# Editing a minibinder against a DUF3489 domain-containing protein

The target is a DUF3489 domain-containing protein from Hyphomicrobiales.

Target sequence: MPKFTRHQSKTKSLSRKSGGPSLTKTDGLLKLLARPGGATIDELAKAAGWQLHSVRGFLAGHVRKKLGLSLSSEKAPGSDRRYSIK

Starting binder: SNNMSAAELDKLVKQVLEIIAAHPKKKGGSSFARRLKRLAEEAKKGGAIDAFMDLLEDIEDKFGDDPKLAPLIIQLFMVAYDLANQ

Predicted starting complex, target first:
Amino acid sequence: MPKFTRHQSKTKSLSRKSGGPSLTKTDGLLKLLARPGGATIDELAKAAGWQLHSVRGFLAGHVRKKLGLSLSSEKAPGSDRRYSIK
Amino acid sequence: SNNMSAAELDKLVKQVLEIIAAHPKKKGGSSFARRLKRLAEEAKKGGAIDAFMDLLEDIEDKFGDDPKLAPLIIQLFMVAYDLANQ
Repeated sequence: MPKFTRHQSKTKSLSRKSGGPSLTKTDGLLKLLARPGGATIDELAKAAGWQLHSVRGFLAGHVRKKLGLSLSSEKAPGSDRRYSIK
Repeated sequence: SNNMSAAELDKLVKQVLEIIAAHPKKKGGSSFARRLKRLAEEAKKGGAIDAFMDLLEDIEDKFGDDPKLAPLIIQLFMVAYDLANQ
């Protein structure tokens, strides 16, 4: 799962405690994967604010390895690959 | 230590190449092998990570009936993600 260390600061330490958004983004990505039709890498990256390779790392490291979920993908001719979980 | 991810990538890529070679009846194996070798070298330099990961997904589509492949693909995604963040 990709993590961003914000050097930005140090905003005054208390604000940093709201970092829990990374868990919220993980839940959001799992919901997109669970919907009918699943999601493309671009849709997942846009939803999380992540680079494309970070999304793929999340699918491999978090979804497939850590959670052990069955990740399916389908690529129709002329269409982007779509990913889904059961 | 600083090249731990690059060495791990080489080790895993070799195993994927062996799987490709073990299925000579599947057309396109030599093209997959050439592309994998080329993109693996770029990935070790931190470049072309998304193209490398795209190729891994195409390889899994073609050779995923070999049960040895899925664990290797998962590990390769994770190593490639680490290389992209170095």

All structures and binding outcomes here are computed predictions, not assay results.

## Design 1: D58→W

Binder D58, on helix 3, has no lasting contact with the target. D58→W is predicted to weaken binding, so the starting binder remains the baseline. The variant cannot be placed reliably; a bulky ring may suit the nearby basic target residues less well than an acid.

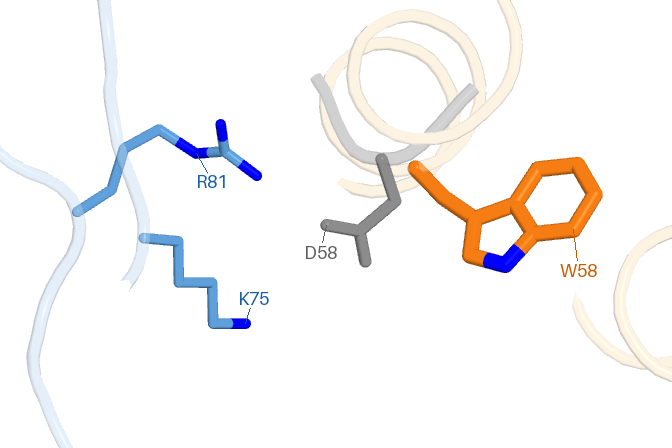
D58→W overlaid on the earlier pose near target K75 and R81, with the old side chain gray, the new one orange and target residues blue. Dashes in these pictures mark polar contacts in a single prediction; some don't hold up in repeat predictions, and the text doesn't count them.

## Design 2: K62→E + L69→V

Neither K62 on binder helix 3 nor L69 on helix 4 consistently touches the target. The pair is predicted to be highly favorable for binding and enters the baseline. The new residues make no regular contact either, so contacts do not explain the gain, and neither edit can be credited alone.

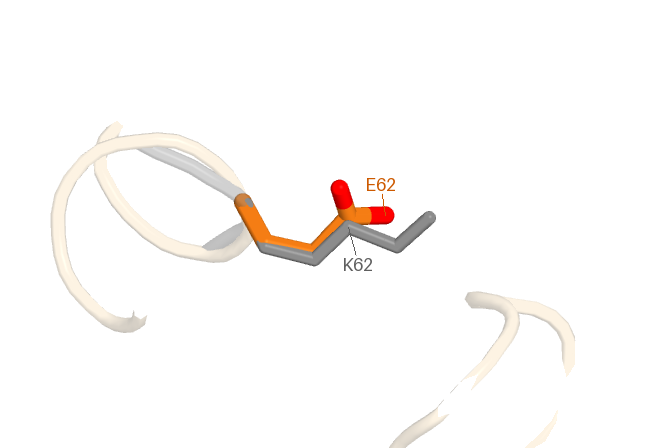
K62→E, with the old binder overlaid on the new pose and no target residue close enough to draw.

## Design 3: D54→E

Binder D54, on helix 3, forms a salt bridge with target R56. Against the baseline, the variant's predicted binding is better, and the edit is carried forward. E54 keeps the bridge, and its extra methylene may let it reach the arginine more comfortably.

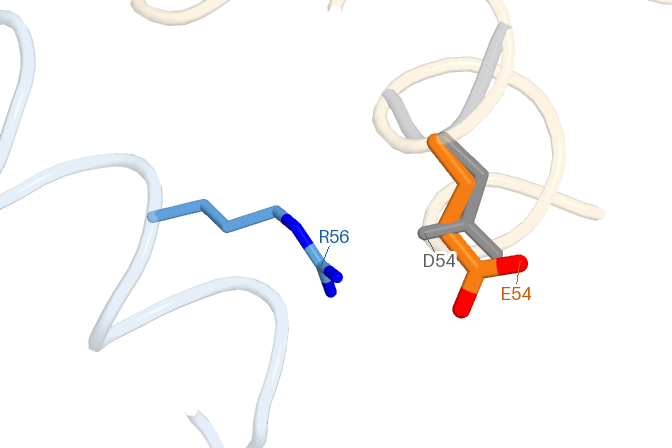
D54→E beside target R56.

## Design 4: E57→R + A84→G

Binder E57, on helix 3, lies against target R56, R81 and Y83, salt-bridging both arginines and hydrogen-bonding to the tyrosine. Binder A84, on helix 4, touches target H53. Together the edits greatly weaken predicted binding and are dropped. No reliable pose emerges. Repulsion between arginines is a likely cause, though glycine may also loosen helix 4.

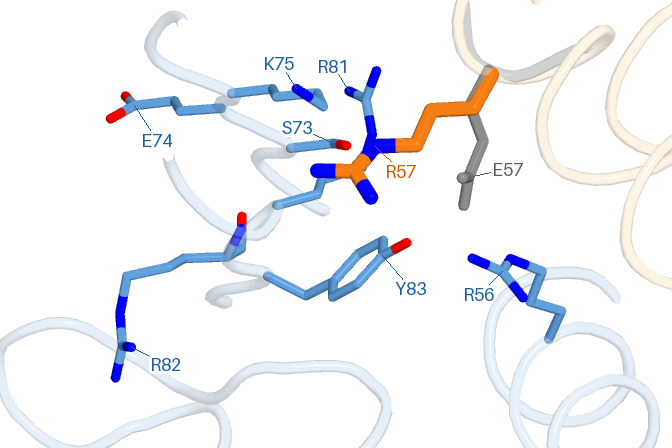
E57→R overlaid on the earlier pose, among target residues including R56, R81 and Y83.

## Design 5: I74→E

Binder I74, on helix 4, rests against target A60 and R64. I74→E is computed to be very unfavorable for binding and is discarded. The glutamate only grazes target A60, R64 and K65, while binder F77 and M78 lose their packing with target R56 and K65, respectively. Despite the positive charges nearby, this spot probably needs a nonpolar side chain.

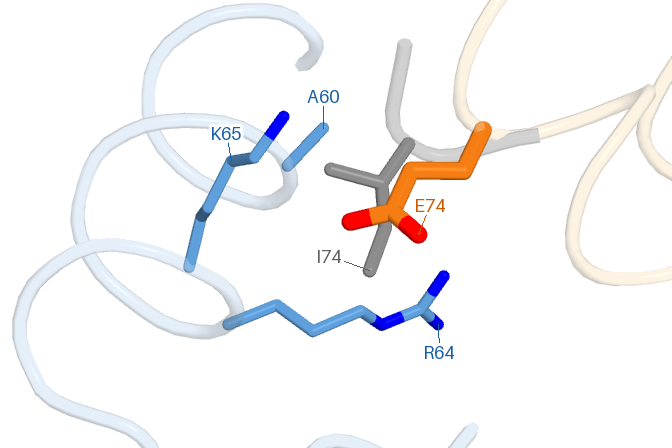
I74→E with target A60, R64 and K65.

## Design 6: I73→V + F77→D

On binder helix 4, I73 brushes target R64, and F77 covers target R56 and A60. Predicted binding is about equivalent to the baseline, which stays. V73 still brushes R64, D77 keeps only the A60 contact, and binder Y81 gains one with target G57. An acid near the target's arginines may offset the lost ring.

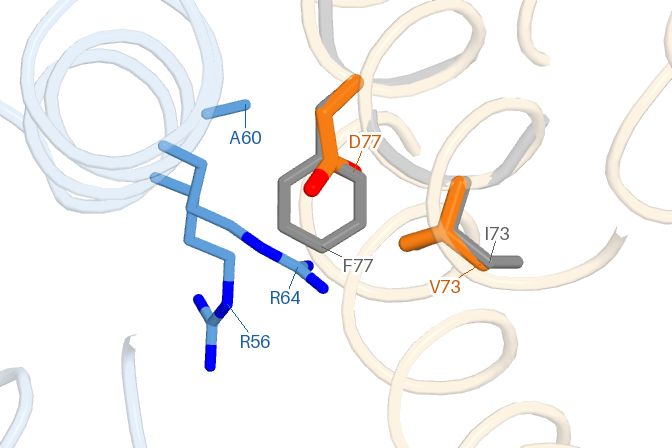
I73→V + F77→D with target R56, A60 and R64.

## Design 7: M53→W + Y81→I

Binder M53, on helix 3, sits against target H53 and R56; binder Y81, on helix 4, meets target P2, H53 and S54. The pair is predicted to weaken binding sharply and is not kept. W53 contacts target R56, L59 and Y83, hydrogen-bonding to the last, and I81 meets target G57. Both positions lose target H53, as do binder I49 and D50, which may outweigh the new contacts.

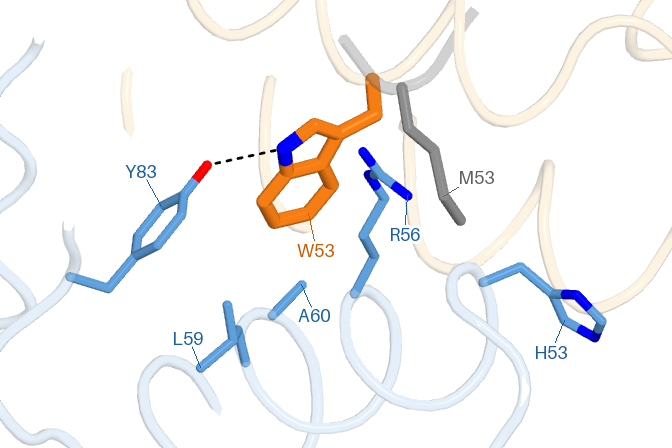
M53→W with target H53, R56, L59, A60 and Y83.

## Design 8: E57→D

Binder E57 bridges target R56 and R81 and hydrogen-bonds to Y83. Shortening it is roughly neutral for predicted binding, and the baseline keeps glutamate. D57 loses the R81 salt bridge but still touches that residue and keeps the bonds to R56 and Y83, which appears to be enough.

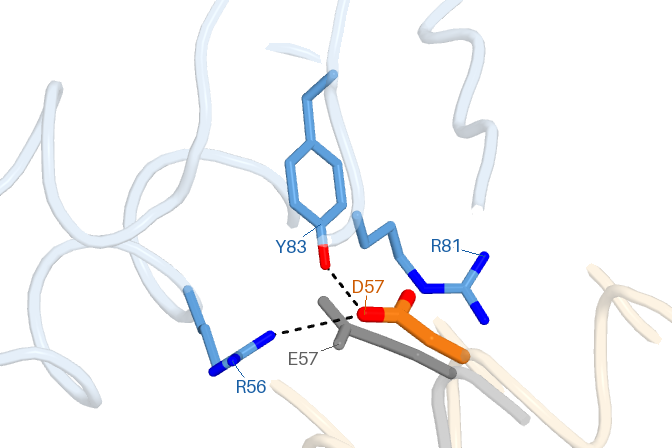
E57→D with target R56, R81 and Y83.

## Design 9: D50→T

Binder D50, on helix 3, hydrogen-bonds to the backbone of target H53. The variant's computed binding is worse than the baseline's, so D50 stays. Threonine only skims target L52, H53 and R56, and the missing backbone bond probably accounts for the decline.

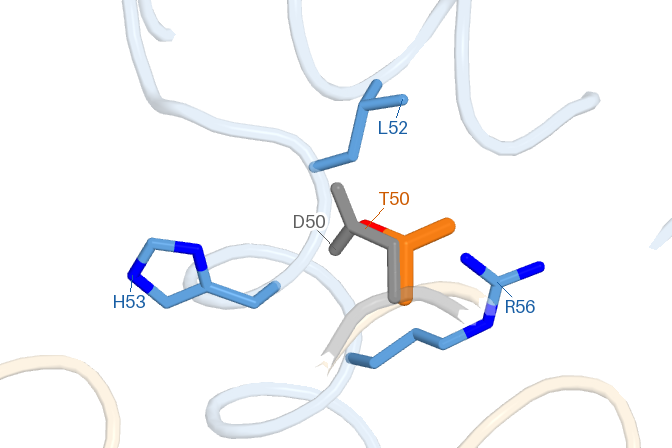
D50→T with target L52, H53 and R56.

## Design 10: E57→K + F77→N

Binder E57 pairs with target R56 and R81, while binder F77 lies over target R56 and A60. The edits greatly weaken modelled binding and are set aside. The binder's placement becomes uncertain. Lysine is plausibly repelled by the arginines, although F77→N may contribute.

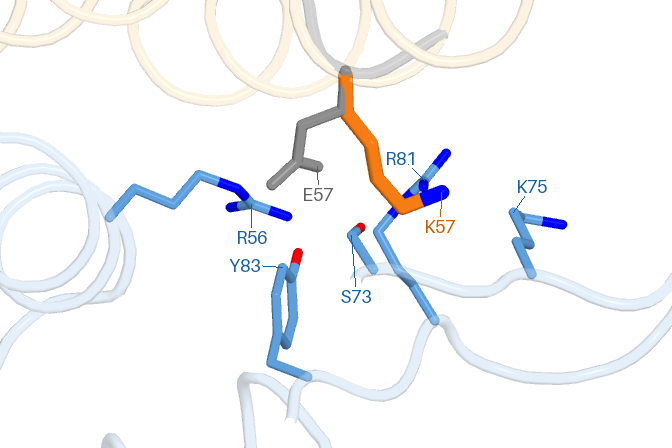
E57→K overlaid on the earlier pose near target R56, S73, K75, R81 and Y83.

## Design 11: E57→M

This edit replaces the binder carboxylate that meets target R56, R81 and Y83 with an uncharged side chain. It is predicted to be strongly unfavorable and is dropped. No dependable pose is found. Since aspartate is tolerated here and methionine is not, the acidic group seems to matter more than length.

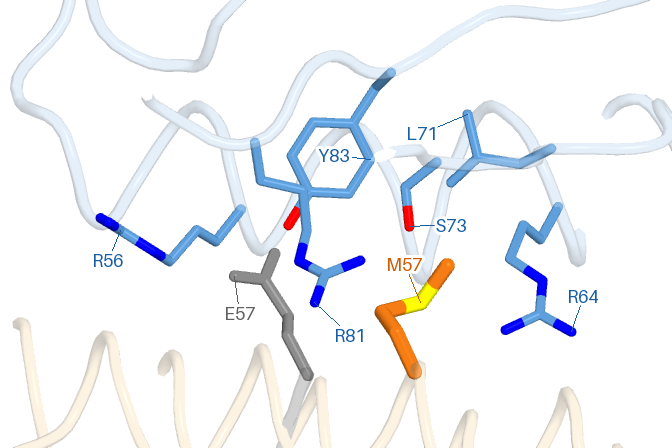
E57→M among target residues including R56, R81 and Y83.

## Design 12: Y81→K

Binder Y81 leans on target P2, H53 and S54. The lysine variant is predicted to bind about as well as the baseline, which is retained. K81 makes only glancing contact with target H53, S54 and G57, suggesting that the ring's packing is dispensable.

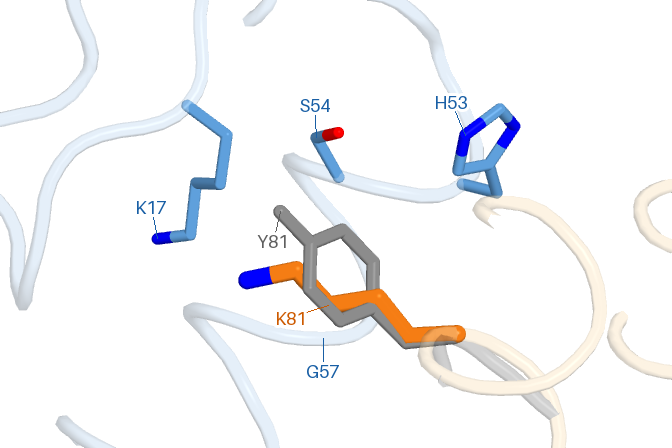
Y81→K, with the old binder overlaid on the new pose, near target K17, H53, S54 and G57.

## Design 13: D50→N + M53→F

Binder D50 holds the backbone of target H53, and binder M53 contacts target H53 and R56. The pair is expected to weaken binding greatly and is discarded. F53 keeps both contacts, but N50 loses the backbone bond and binder I49 comes away from target H53. A looser hold on that histidine may be responsible, through either edit.

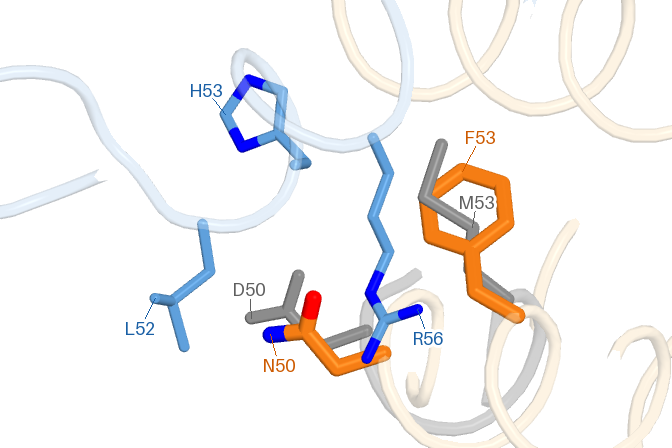
D50→N + M53→F with target L52, H53 and R56.

## Design 14: E57→Q + E60→L

On binder helix 3, E57 forms salt bridges with target R56 and R81, and E60 with target R64. Removing both charges is very unfavorable for predicted binding, and the baseline stands. Q57 rests against target S73, R81 and Y83, while L60 hardly reaches R64. New bridges from binder D50 to target R56 and binder E54 to target R81 apparently cannot replace those lost.

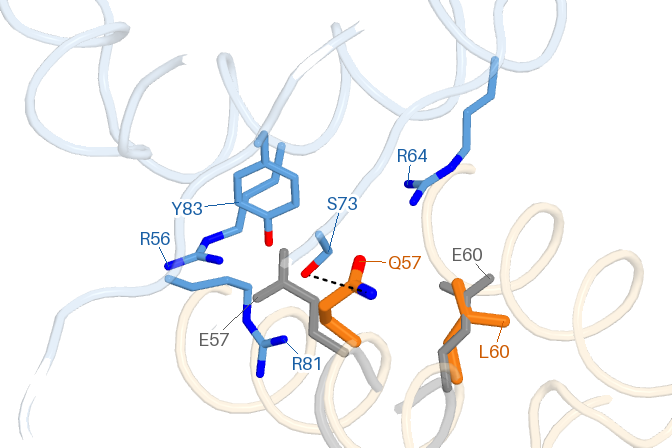
E57→Q + E60→L with target R56, R64, S73, R81 and Y83.

## Design 15: M53→D + E57→D

Binder M53 touches target H53 and R56, and binder E57 engages target R56, R81 and Y83. Compared with the baseline, modelled binding is far worse, so neither edit is kept. The complex has no well-defined pose. Because E57→D alone is about neutral, the result points to M53→D, at least in this combination, perhaps through lost nonpolar packing.

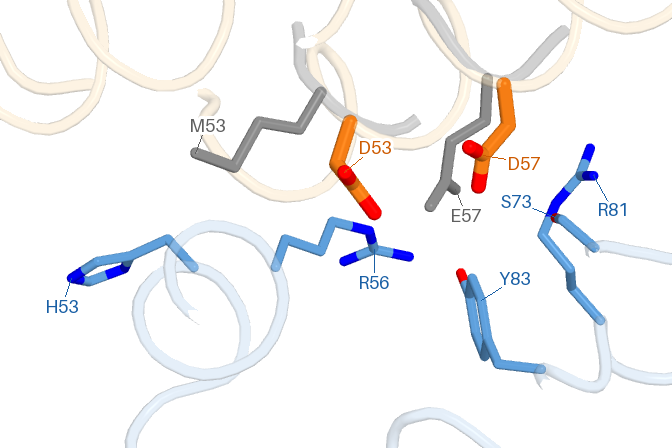
M53→D + E57→D overlaid on the earlier pose near target H53, R56, S73, R81 and Y83.

## Design 16: E57→Q + A84→R

Binder E57 pairs with target R56 and R81, and binder A84 sits against target H53. The edits are predicted to weaken binding severely and are dropped. The variant cannot be positioned with confidence. Lost charge at position 57, crowding at position 84, or both could be the cause.

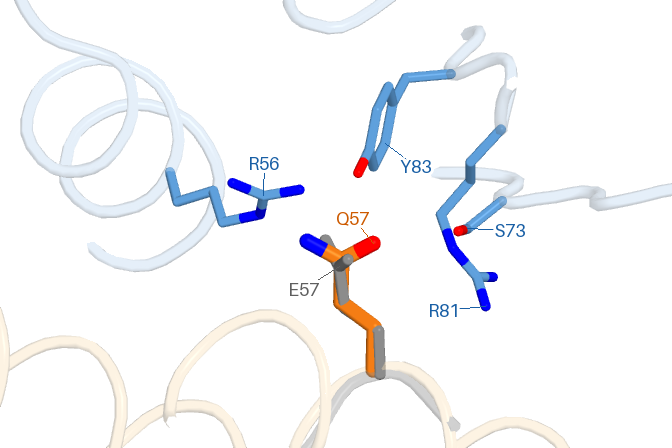
E57→Q overlaid on the earlier pose near target R56, S73, R81 and Y83.

## D54→E + K62→E + L69→V

Design 3 is the best overall, with a confidently modelled interface and far better predicted binding than the starting binder.

Final sequence: SNNMSAAELDKLVKQVLEIIAAHPKKKGGSSFARRLKRLAEEAKKGGAIDAFMELLEDIEDEFGDDPKVAPLIIQLFMVAYDLANQ

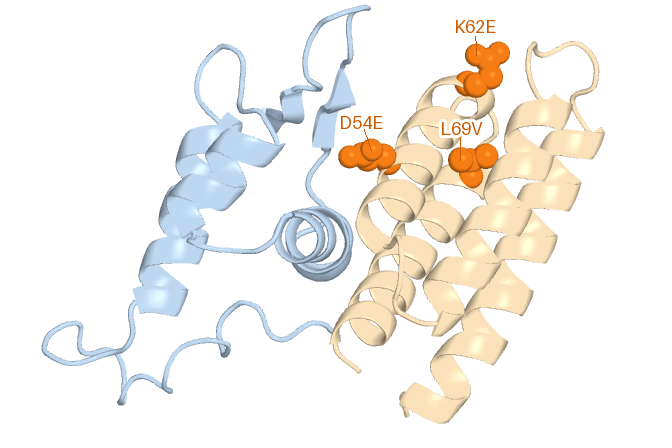
The final complex, with the target pale blue, the binder pale orange and the side chains changed from the start as orange spheres.

## What this target wants from a binder

The predictions favor an acidic face on binder helix 3. In the final model, binder E54 and E57 pair with target R56, binder E57, D58 and D61 with target R81, and binder E60 with target R64. Position 57, which also hydrogen-bonds to target Y83, accepts either acid, but every variant without one there fares far worse. Glutamate is preferred to aspartate at 54, and aspartate to threonine at 50, where it bonds to the backbone of target H53.

They also favor nonpolar packing by binder I74 against target A60 and R64, and probably by binder M53 against target H53 and R56. Binder I49, M78 and A84 add contacts, though none is tested alone. The rings at 77 and 81 appear replaceable.

The changes to avoid, on these predictions, are a neutral or positive residue at 57, an acid at 74 and tryptophan at 58. Aromatic or acidic residues at 53 and replacements for A84 also warrant caution, although that evidence comes only from paired edits.